The target is the HTH-type transcriptional repressor NsrR from Planctomycetia.

Target sequence: MITQTAEYALRAIVLLADKEEVISRLDIAEVTQVPSDYLTKVLQELVRAGIVNGQRGRGGGYSLVRSPEQLSVYDVVAVIAPLRRIETCPLGLSEHHKLCPLHKRLDEAAAQVEQALKQTTIAELIAKKQLQANCRFPNHL

Starting nanobody, numbered sequentially along the chain rather than by an antibody scheme: QVQLVETGGGLVQPGGSLRLSCTASGFSIRLYDMTWYRQAPGKQRELVAVIDSKGNETNYTDSVRGRFTISRDNTKNMVYLQMNSLKPEDTAVYYCNVEYRDSWGQGTQVTVSS

Backbone model:
């Protein structure tokens, strides 16, 4: 469903939203267990998209600049791994977009996943102080 | 090596108090939420209390709310559980744990009995 790189981006975003402070790249990598090479690329993309802010120098790091209540999982995932739509019929019938049952089934499944991600905010993933076993980044690392 | 060591348990009468300590070594607890769990004989381990990384937000299971207080000292790399108004039902081995770690210490025994 979600690519590994998109998962890494979500781990970083959830941590930044949860802790509400500037966190160094090394600390983000340690807490989220994201490999250093991936984390650098993920953070650069998130900065370019205006989702996080980066500070240089001693005491520098990254912080979330978008509201977790208005930032969807889709907003984060789409920055890292844009969803590709099927633009041609797998049977080579590009003139007839609605004639391929496989294309239609795959596109419908992708649309459902996309909609679920759009409906889920980063704030919903910050399940602080819950005593139930929930999906709590980074508690599943 | 990541290590969590629990201390402060013992035998206490109903209505008494104990303060548990958890000392972490091999890593800093600064950016981690910390938890206390307990396991009574013949039962599964249950979550008791949680505290966020800054110590600003806490939560408790219903059976201990109002009686137990979790706290932390990040400079000493320690987490605490103050247990007041103890009941026989609180008898268990108590463990601290850190998010992302599946490493457990020996725990500390708390026995509430006349």
């Amino acid at each position: 469903m979600i690519t590994q790189t998109a998962e890494y981006a979500l781990r970083a975003i959830v941590l930044l939203a949860d802790k509400e402070e500037v966190i160094s790249r090394l600390d983000i990598a340690e807490v989220t267990q994201v490999p250093s090479d991936y984390l650098t690329k993920v953070l650069q993309e998130l900065v370019r998209a205006g989702i996080v802010n980066g500070q240089r120098g001693r005491g520098g790091g990254y912080s979330l600049v978008r509201s977790p209540e208005q930032l969807s999982v889709y907003d984060v995932v789409a920055v890292i791994a844009p969803l590709r739509r099927i633009e041609t019929c797998p049977l080579g019938l590009s003139e007839h977009h609605k004639l391929c049952p496989l294309h239609k089934r795959l596109d419908e499944a992708a649309a459902q996943v996309e909609q679920a991600l759009k409906q889920t905010t980063i704030a919903e993933l910050i399940a602080k102080k819950q005593l139930q076993a929930n999906c709590r980044f980074p508690n599943h690392l | 090596q990541v290590q969590l060591v629990e201390t402060g348990g013992g035998l206490v009468q109903p209505g008494g108090s104990l303060r548990l300590s958890c000392t972490a070594s091999g890593f800093s607890i600064r950016l981690y939420d910390m938890t206390w769990y307990r396991q009574a004989p013949g039962k599964q381990r249950e979550l008791v209390a949680v505290i966020d990384s800054k110590g600003n937000e806490t939560n408790y299971t219903d059976s201990v709310r109002g009686r137990f207080t979790i706290s932390r000292d990040n400079t000493k790399n320690m987490v605490y559980l103050q247990m007041n108004s103890l009941k026989p039902e609180d008898t268990a081995v108590y463990y601290c744990n850190v998010e992302y770690r599946d490493s457990w210490g020996q725990g500390t025994q708390v026995t509430v009995s006349s």

Nothing here is measured: the structures are predictions, and every statement about binding is inferred from them.

The first design, S53I+R101Q, is predicted to bind more weakly than the starting nanobody. In the starting complex, S53 in CDR2 hydrogen-bonds to the target's K19, and R101 in CDR3 forms a salt bridge with the target's E30. Isoleucine has no hydroxyl and glutamine has no charge, so either could cost a polar contact, though the mutant's placement is too uncertain to check. The starting nanobody remains the working design.

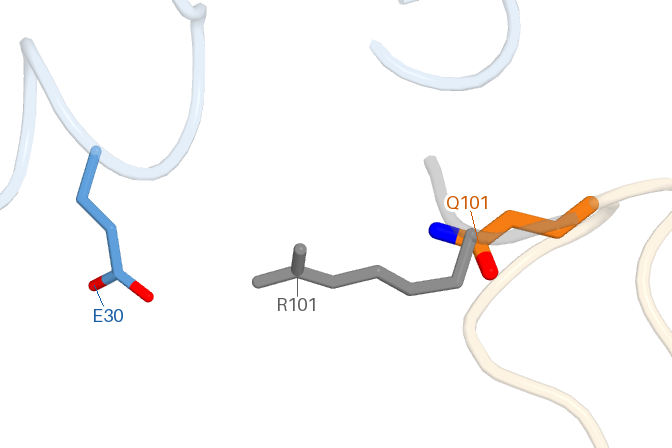
R101Q beside the target's E30, with the variant laid onto the earlier pose, the old side chain in gray, the new one in orange and target residues in blue. Only one of the repeated predictions is pictured each time, with dashes for its possible hydrogen bonds; the text follows the consensus of the predictions, so the two can differ.

D33Y+Y100T is also predicted to bind more weakly. The binder's D33, in CDR1, forms salt bridges with the target's K19 and K129, despite lying near the like-charged D18. The binder's Y100, in CDR3, rests against the target's V31, P138, N139 and L141. No reliable pose emerges, but giving up both a charge and a broad aromatic surface is a plausible cause.

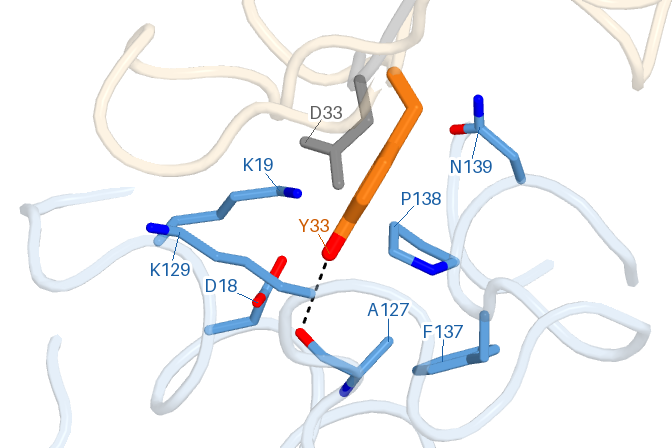
D33Y with nearby target residues, including D18, K19 and K129.

With Y32Q+D52N, the nanobody is predicted to bind more tightly. In CDR1, Q32 keeps the tyrosine's contact with the target's V31 but not its hydrogen bond to E30. In CDR2, D52 lay against the target's K129, whereas N52 has no consistent partner.

The pose shifts as well. The binder's Y100 now reaches the target's R11 and T32, and R101 trades its salt bridge for contact with the target's Q33, while the binder's K54 and N59 lose hydrogen bonds to the target backbone. The gain may come from this reseating of CDR3, since neither mutated residue adds a contact. Both mutations are carried into the working design.

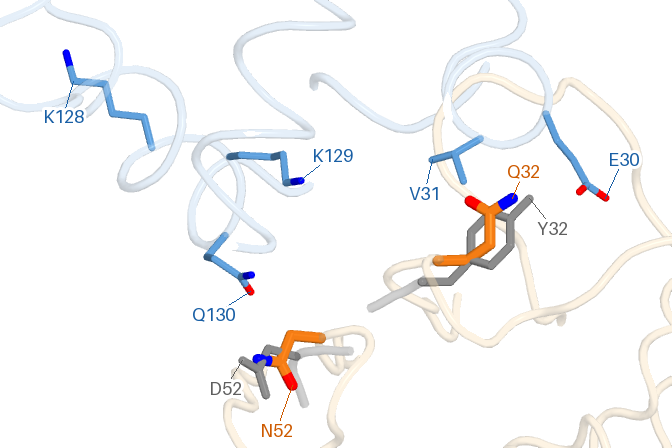
Y32Q and D52N with nearby target residues, including E30, V31 and K129.

Next comes Q32Y+E99D, predicted to bind more weakly than the new working design. The restored tyrosine touches the target's V31, as glutamine did. In CDR3, the shorter D99 pairs with the target's R136, where E99 paired with K129. The nanobody shifts and gains some contacts through L31, V50 and K54, but its Y100 leaves the target's R11 and T32. That loss may outweigh the additions.

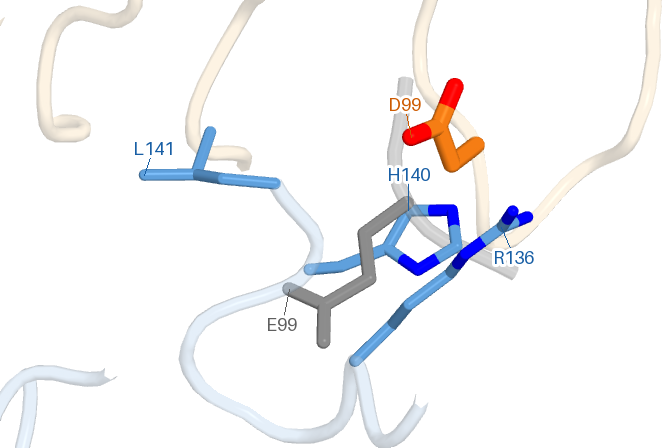
E99D near the target's R136, H140 and L141, with the old binder laid onto the new pose.

For L31M+Q32W, the prediction is much weaker binding. The binder's L31, in CDR1, sits against the target's D27 and V31, and its backbone hydrogen-bonds to K19. The binder's Q32 touches that same valine. A flexible methionine beside a bulky tryptophan may fit this spot poorly, but there is no dependable pose to confirm it.

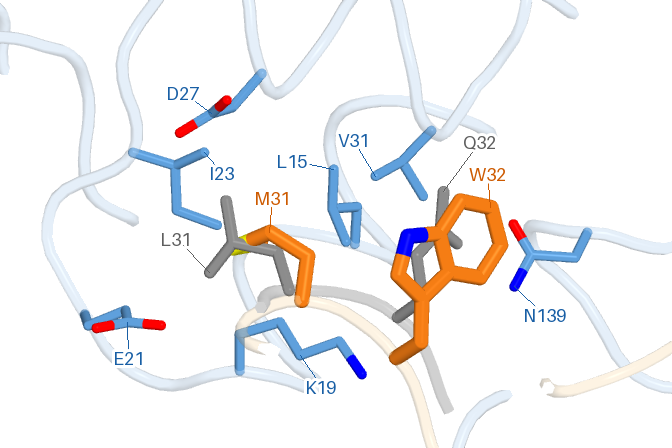
L31M and Q32W among target residues including K19, I23, D27 and V31.

D33Y+R101S is likewise predicted to bind much more weakly, and its position on the target is unresolved. Tyrosine cannot replace the salt bridges from the binder's D33 to the target's K19 and K129, and serine is probably too short to reach the target's Q33 as R101 does. Both designs containing D33Y fall behind, which suggests the acid is useful, though each has a second mutation.

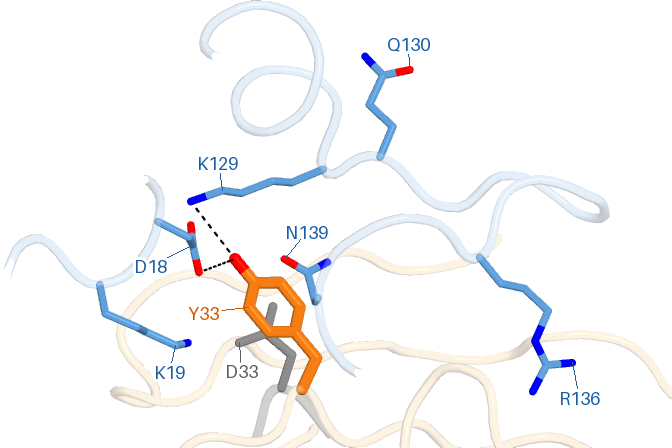
D33Y with surrounding target residues, including D18, K19, K129 and R136.

Combining S53I+E99D gives a nanobody predicted to bind much more weakly. Isoleucine removes the hydroxyl that bonds to the target's K19, and aspartate shortens the acid that reaches the target's K129. Each mutation has already appeared in a design predicted to be weaker, and without a trustworthy pose their effects cannot be separated.

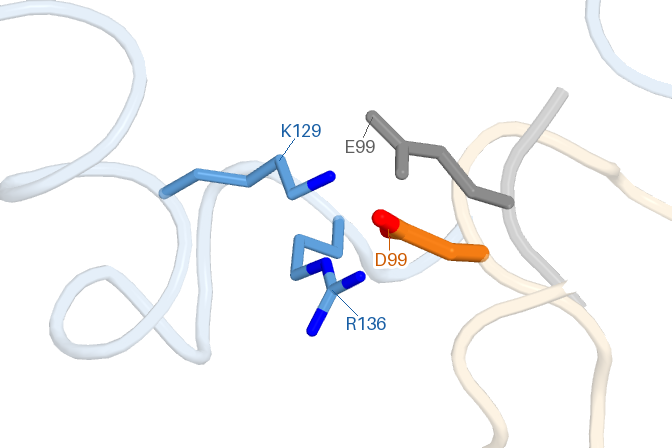
E99D near the target's K129 and R136, with the variant laid onto the earlier pose.

Q32Y+Y100E is predicted to bind more weakly. The binder's Y32 touches the target's V31 and L141, but E100 holds on to nothing consistently, where the tyrosine lay against the target's R11, T32 and Q33. The pose moves, giving the binder's L31, D33 and K54 extra contacts while R101 leaves the target's Q33. A glutamate might seem a natural partner for the target's R11, yet no salt bridge appears, suggesting that this patch rewards packing more than charge.

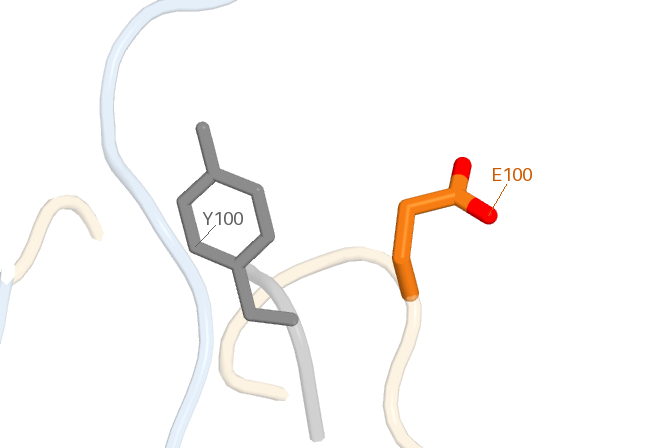
Y100E, with the old binder laid onto the new pose and no target residue close enough to be drawn.

The pair L31V+Q32D is predicted to bind far more weakly. Valine has less reach than the leucine that meets the target's D27 and V31. Aspartate, replacing a neutral glutamine beside that valine, brings negative charge toward a helix that already carries D27 and E30. Either could hurt, but the mutant has no convincing placement to show which.

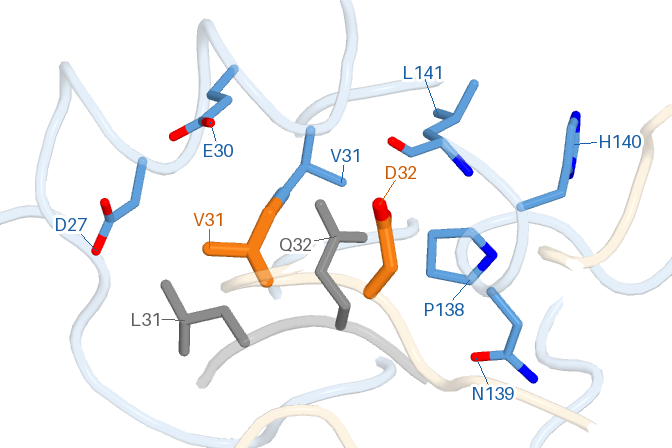
L31V and Q32D near target residues including D27, E30 and V31.

L31Y+Y100F is predicted to bind much more weakly too. The binder's Y31 keeps the leucine's contacts and adds the target's I23. F100 keeps the target's R11 and T32, loses Q33, and picks up V31 and P138. The pose shifts, and the binder's R30 loses its salt bridge to the target's D27. That may contribute, but the contacts do not explain so large a drop.

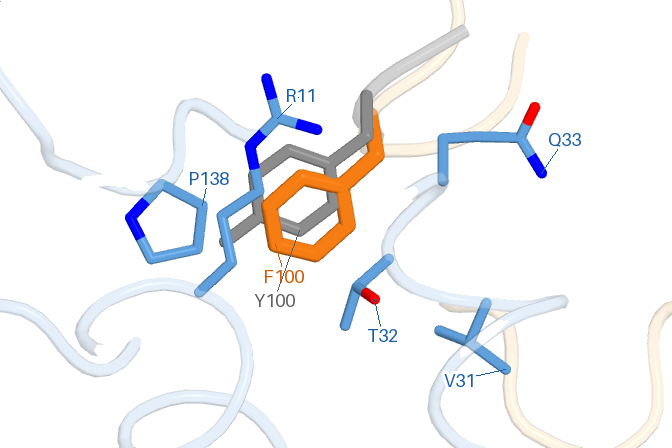
Y100F with the target's R11, V31, T32, Q33 and P138.

With F27N+L31N, both in CDR1, predicted binding is far weaker. The binder's F27 only grazes the target's E30, although a phenylalanine here often supports the loop's own shape. Asparagine at 31 puts a polar amide where leucine covered the target's V31. The new pose is unclear, so lost loop support and lost hydrophobic packing are both only possibilities.

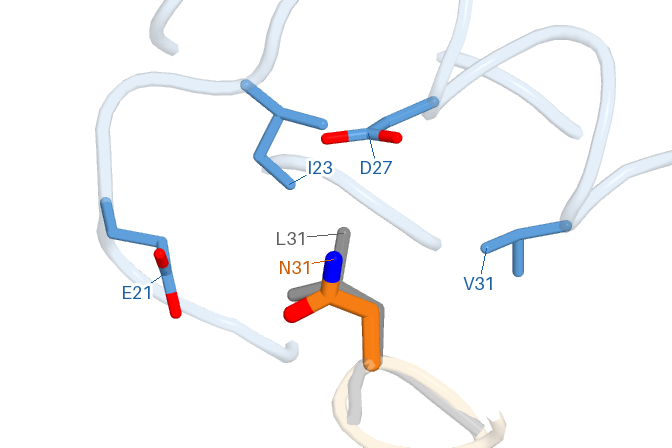
L31N near the target's E21, I23, D27 and V31, with the variant laid onto the earlier pose.

In CDR2, N52F+K54R is predicted to bind more weakly. F52 lies against the target's K129, where asparagine had no regular partner, and R54 forms a salt bridge with the target's E20, where lysine only brushed K19. The pose shifts, adding contact from the binder's L31 to the target's K19 and a hydrogen bond from R101 to the backbone of the target's E30. These apparent gains leave the result unexplained: more contacts need not mean a better design.

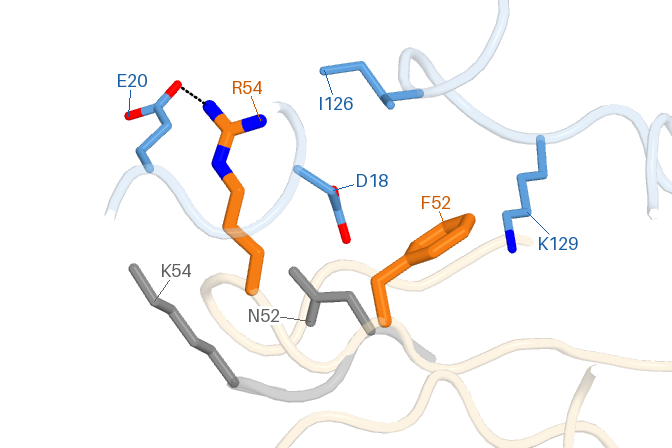
N52F and K54R near the target's D18, E20, I126 and K129, with the old binder laid onto the new pose.

S28A+Y100K is predicted to bind much more weakly. The binder's S28, in CDR1, has only a glancing contact with the target's E30, while Y100 lies against the target's R11, T32 and Q33. Lysine removes the ring and would put a positive charge near that arginine. This makes Y100K the likelier cause, although no clear pose is available to test the idea.

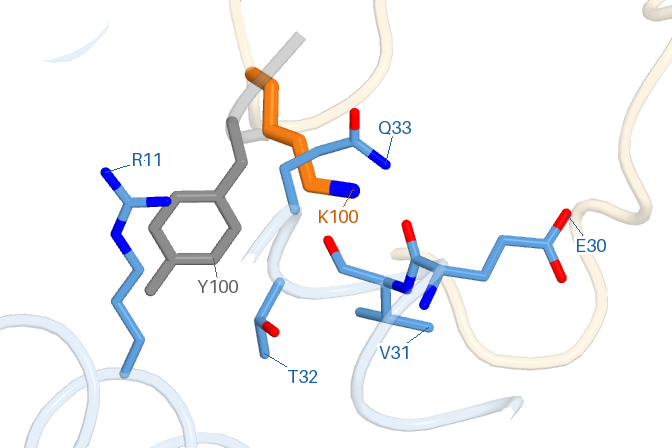
Y100K near the target's R11, E30, V31, T32 and Q33, with the variant laid onto the earlier pose.

V50L+Y100W is predicted to bind more tightly. In CDR2, V50 scarcely reached the target's R136, whereas the longer L50 settles against the target's L131. W100 keeps the tyrosine's contacts with the target's R11 and T32, extends to V14, L15, V31 and P138, and makes a backbone hydrogen bond with the target's Q33. Elsewhere, the binder's L31 regains the target's I23, and K54 again bonds to the backbone of the target's K19, though E99 now lies near the like-charged D18.

The broad indole ring appears to cover a largely nonpolar patch more fully than any other side chain tried at 100. L50 also adds hydrophobic packing, so neither mutation can take sole credit. Both join the working design.

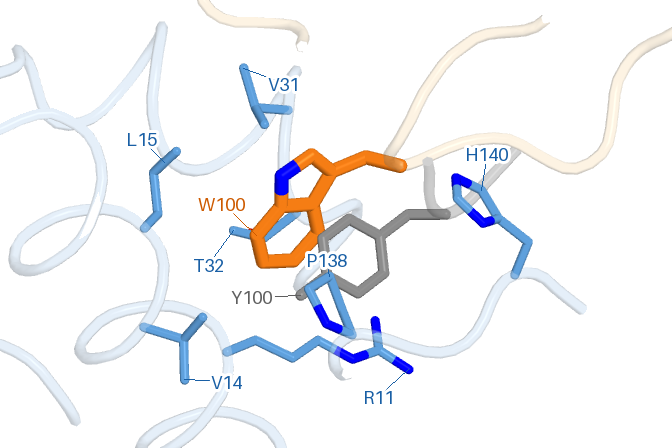
Y100W among the target's R11, V14, L15, V31, T32, P138 and H140.

R30L+S53R is predicted to bind far more weakly than this working design. The binder's R30, in CDR1, forms salt bridges with the target's E21 and D27, which leucine cannot do. Arginine at 53 replaces a small hydrogen-bonding partner of the target's K19 with a large group of the same charge as that lysine. The pose is too uncertain to inspect, but both changes seem to work against the local charges.

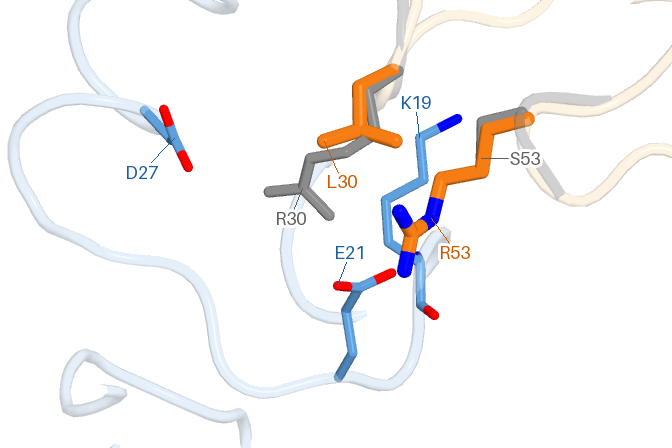
R30L and S53R near the target's K19, E21 and D27, with the variant laid onto the earlier pose.

The best design overall carries Y32Q+V50L+D52N+Y100W. It is predicted to bind much more tightly than the starting nanobody, with moderate confidence in the modelled interface.

Final sequence: QVQLVETGGGLVQPGGSLRLSCTASGFSIRLQDMTWYRQAPGKQRELVALINSKGNETNYTDSVRGRFTISRDNTKNMVYLQMNSLKPEDTAVYYCNVEWRDSWGQGTQVTVSS

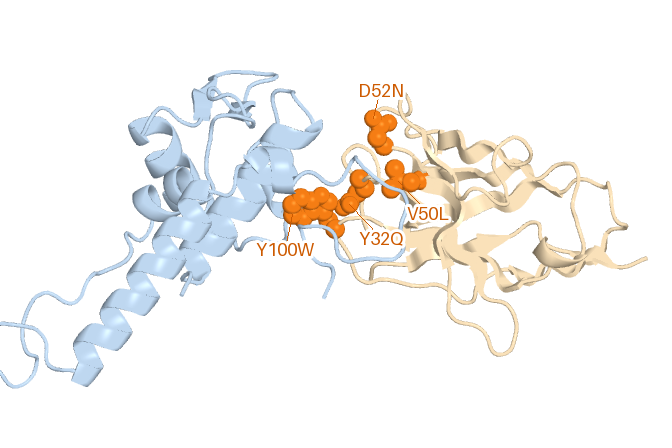
The whole final complex, with the target in pale blue, the binder in pale orange and side chains that differ from the start as orange spheres.

Against NsrR, the predictions favor well-placed hydrophobic side chains backed by matching charges. At binder position 100, they favor tryptophan spread across the target's R11, V14, L15, V31, T32 and P138. They favor leucine at 50, joining the binder's L47 and N59 against the target's L131, and leucine at 31 against the target's I23, D27 and V31. Around this packing, the best design keeps R30 opposite the target's E21 and D27, and gathers the acids D33 and E99 and the small, polar S53 around the target's K19, with D33 also reaching R136. At binder positions 32 and 52, the neutral amides glutamine and asparagine are favored as a pair, perhaps for the pose they allow.

The predictions disfavor designs with a small or charged residue at binder position 100, a replacement for leucine at 31, an aromatic or acid at 32, or a bulky residue at 53. They also disfavor those that remove the charge at 30 or 33 or shorten the acid at 99. Because every mutation comes with a partner, these are trends across designs rather than verdicts on single residues.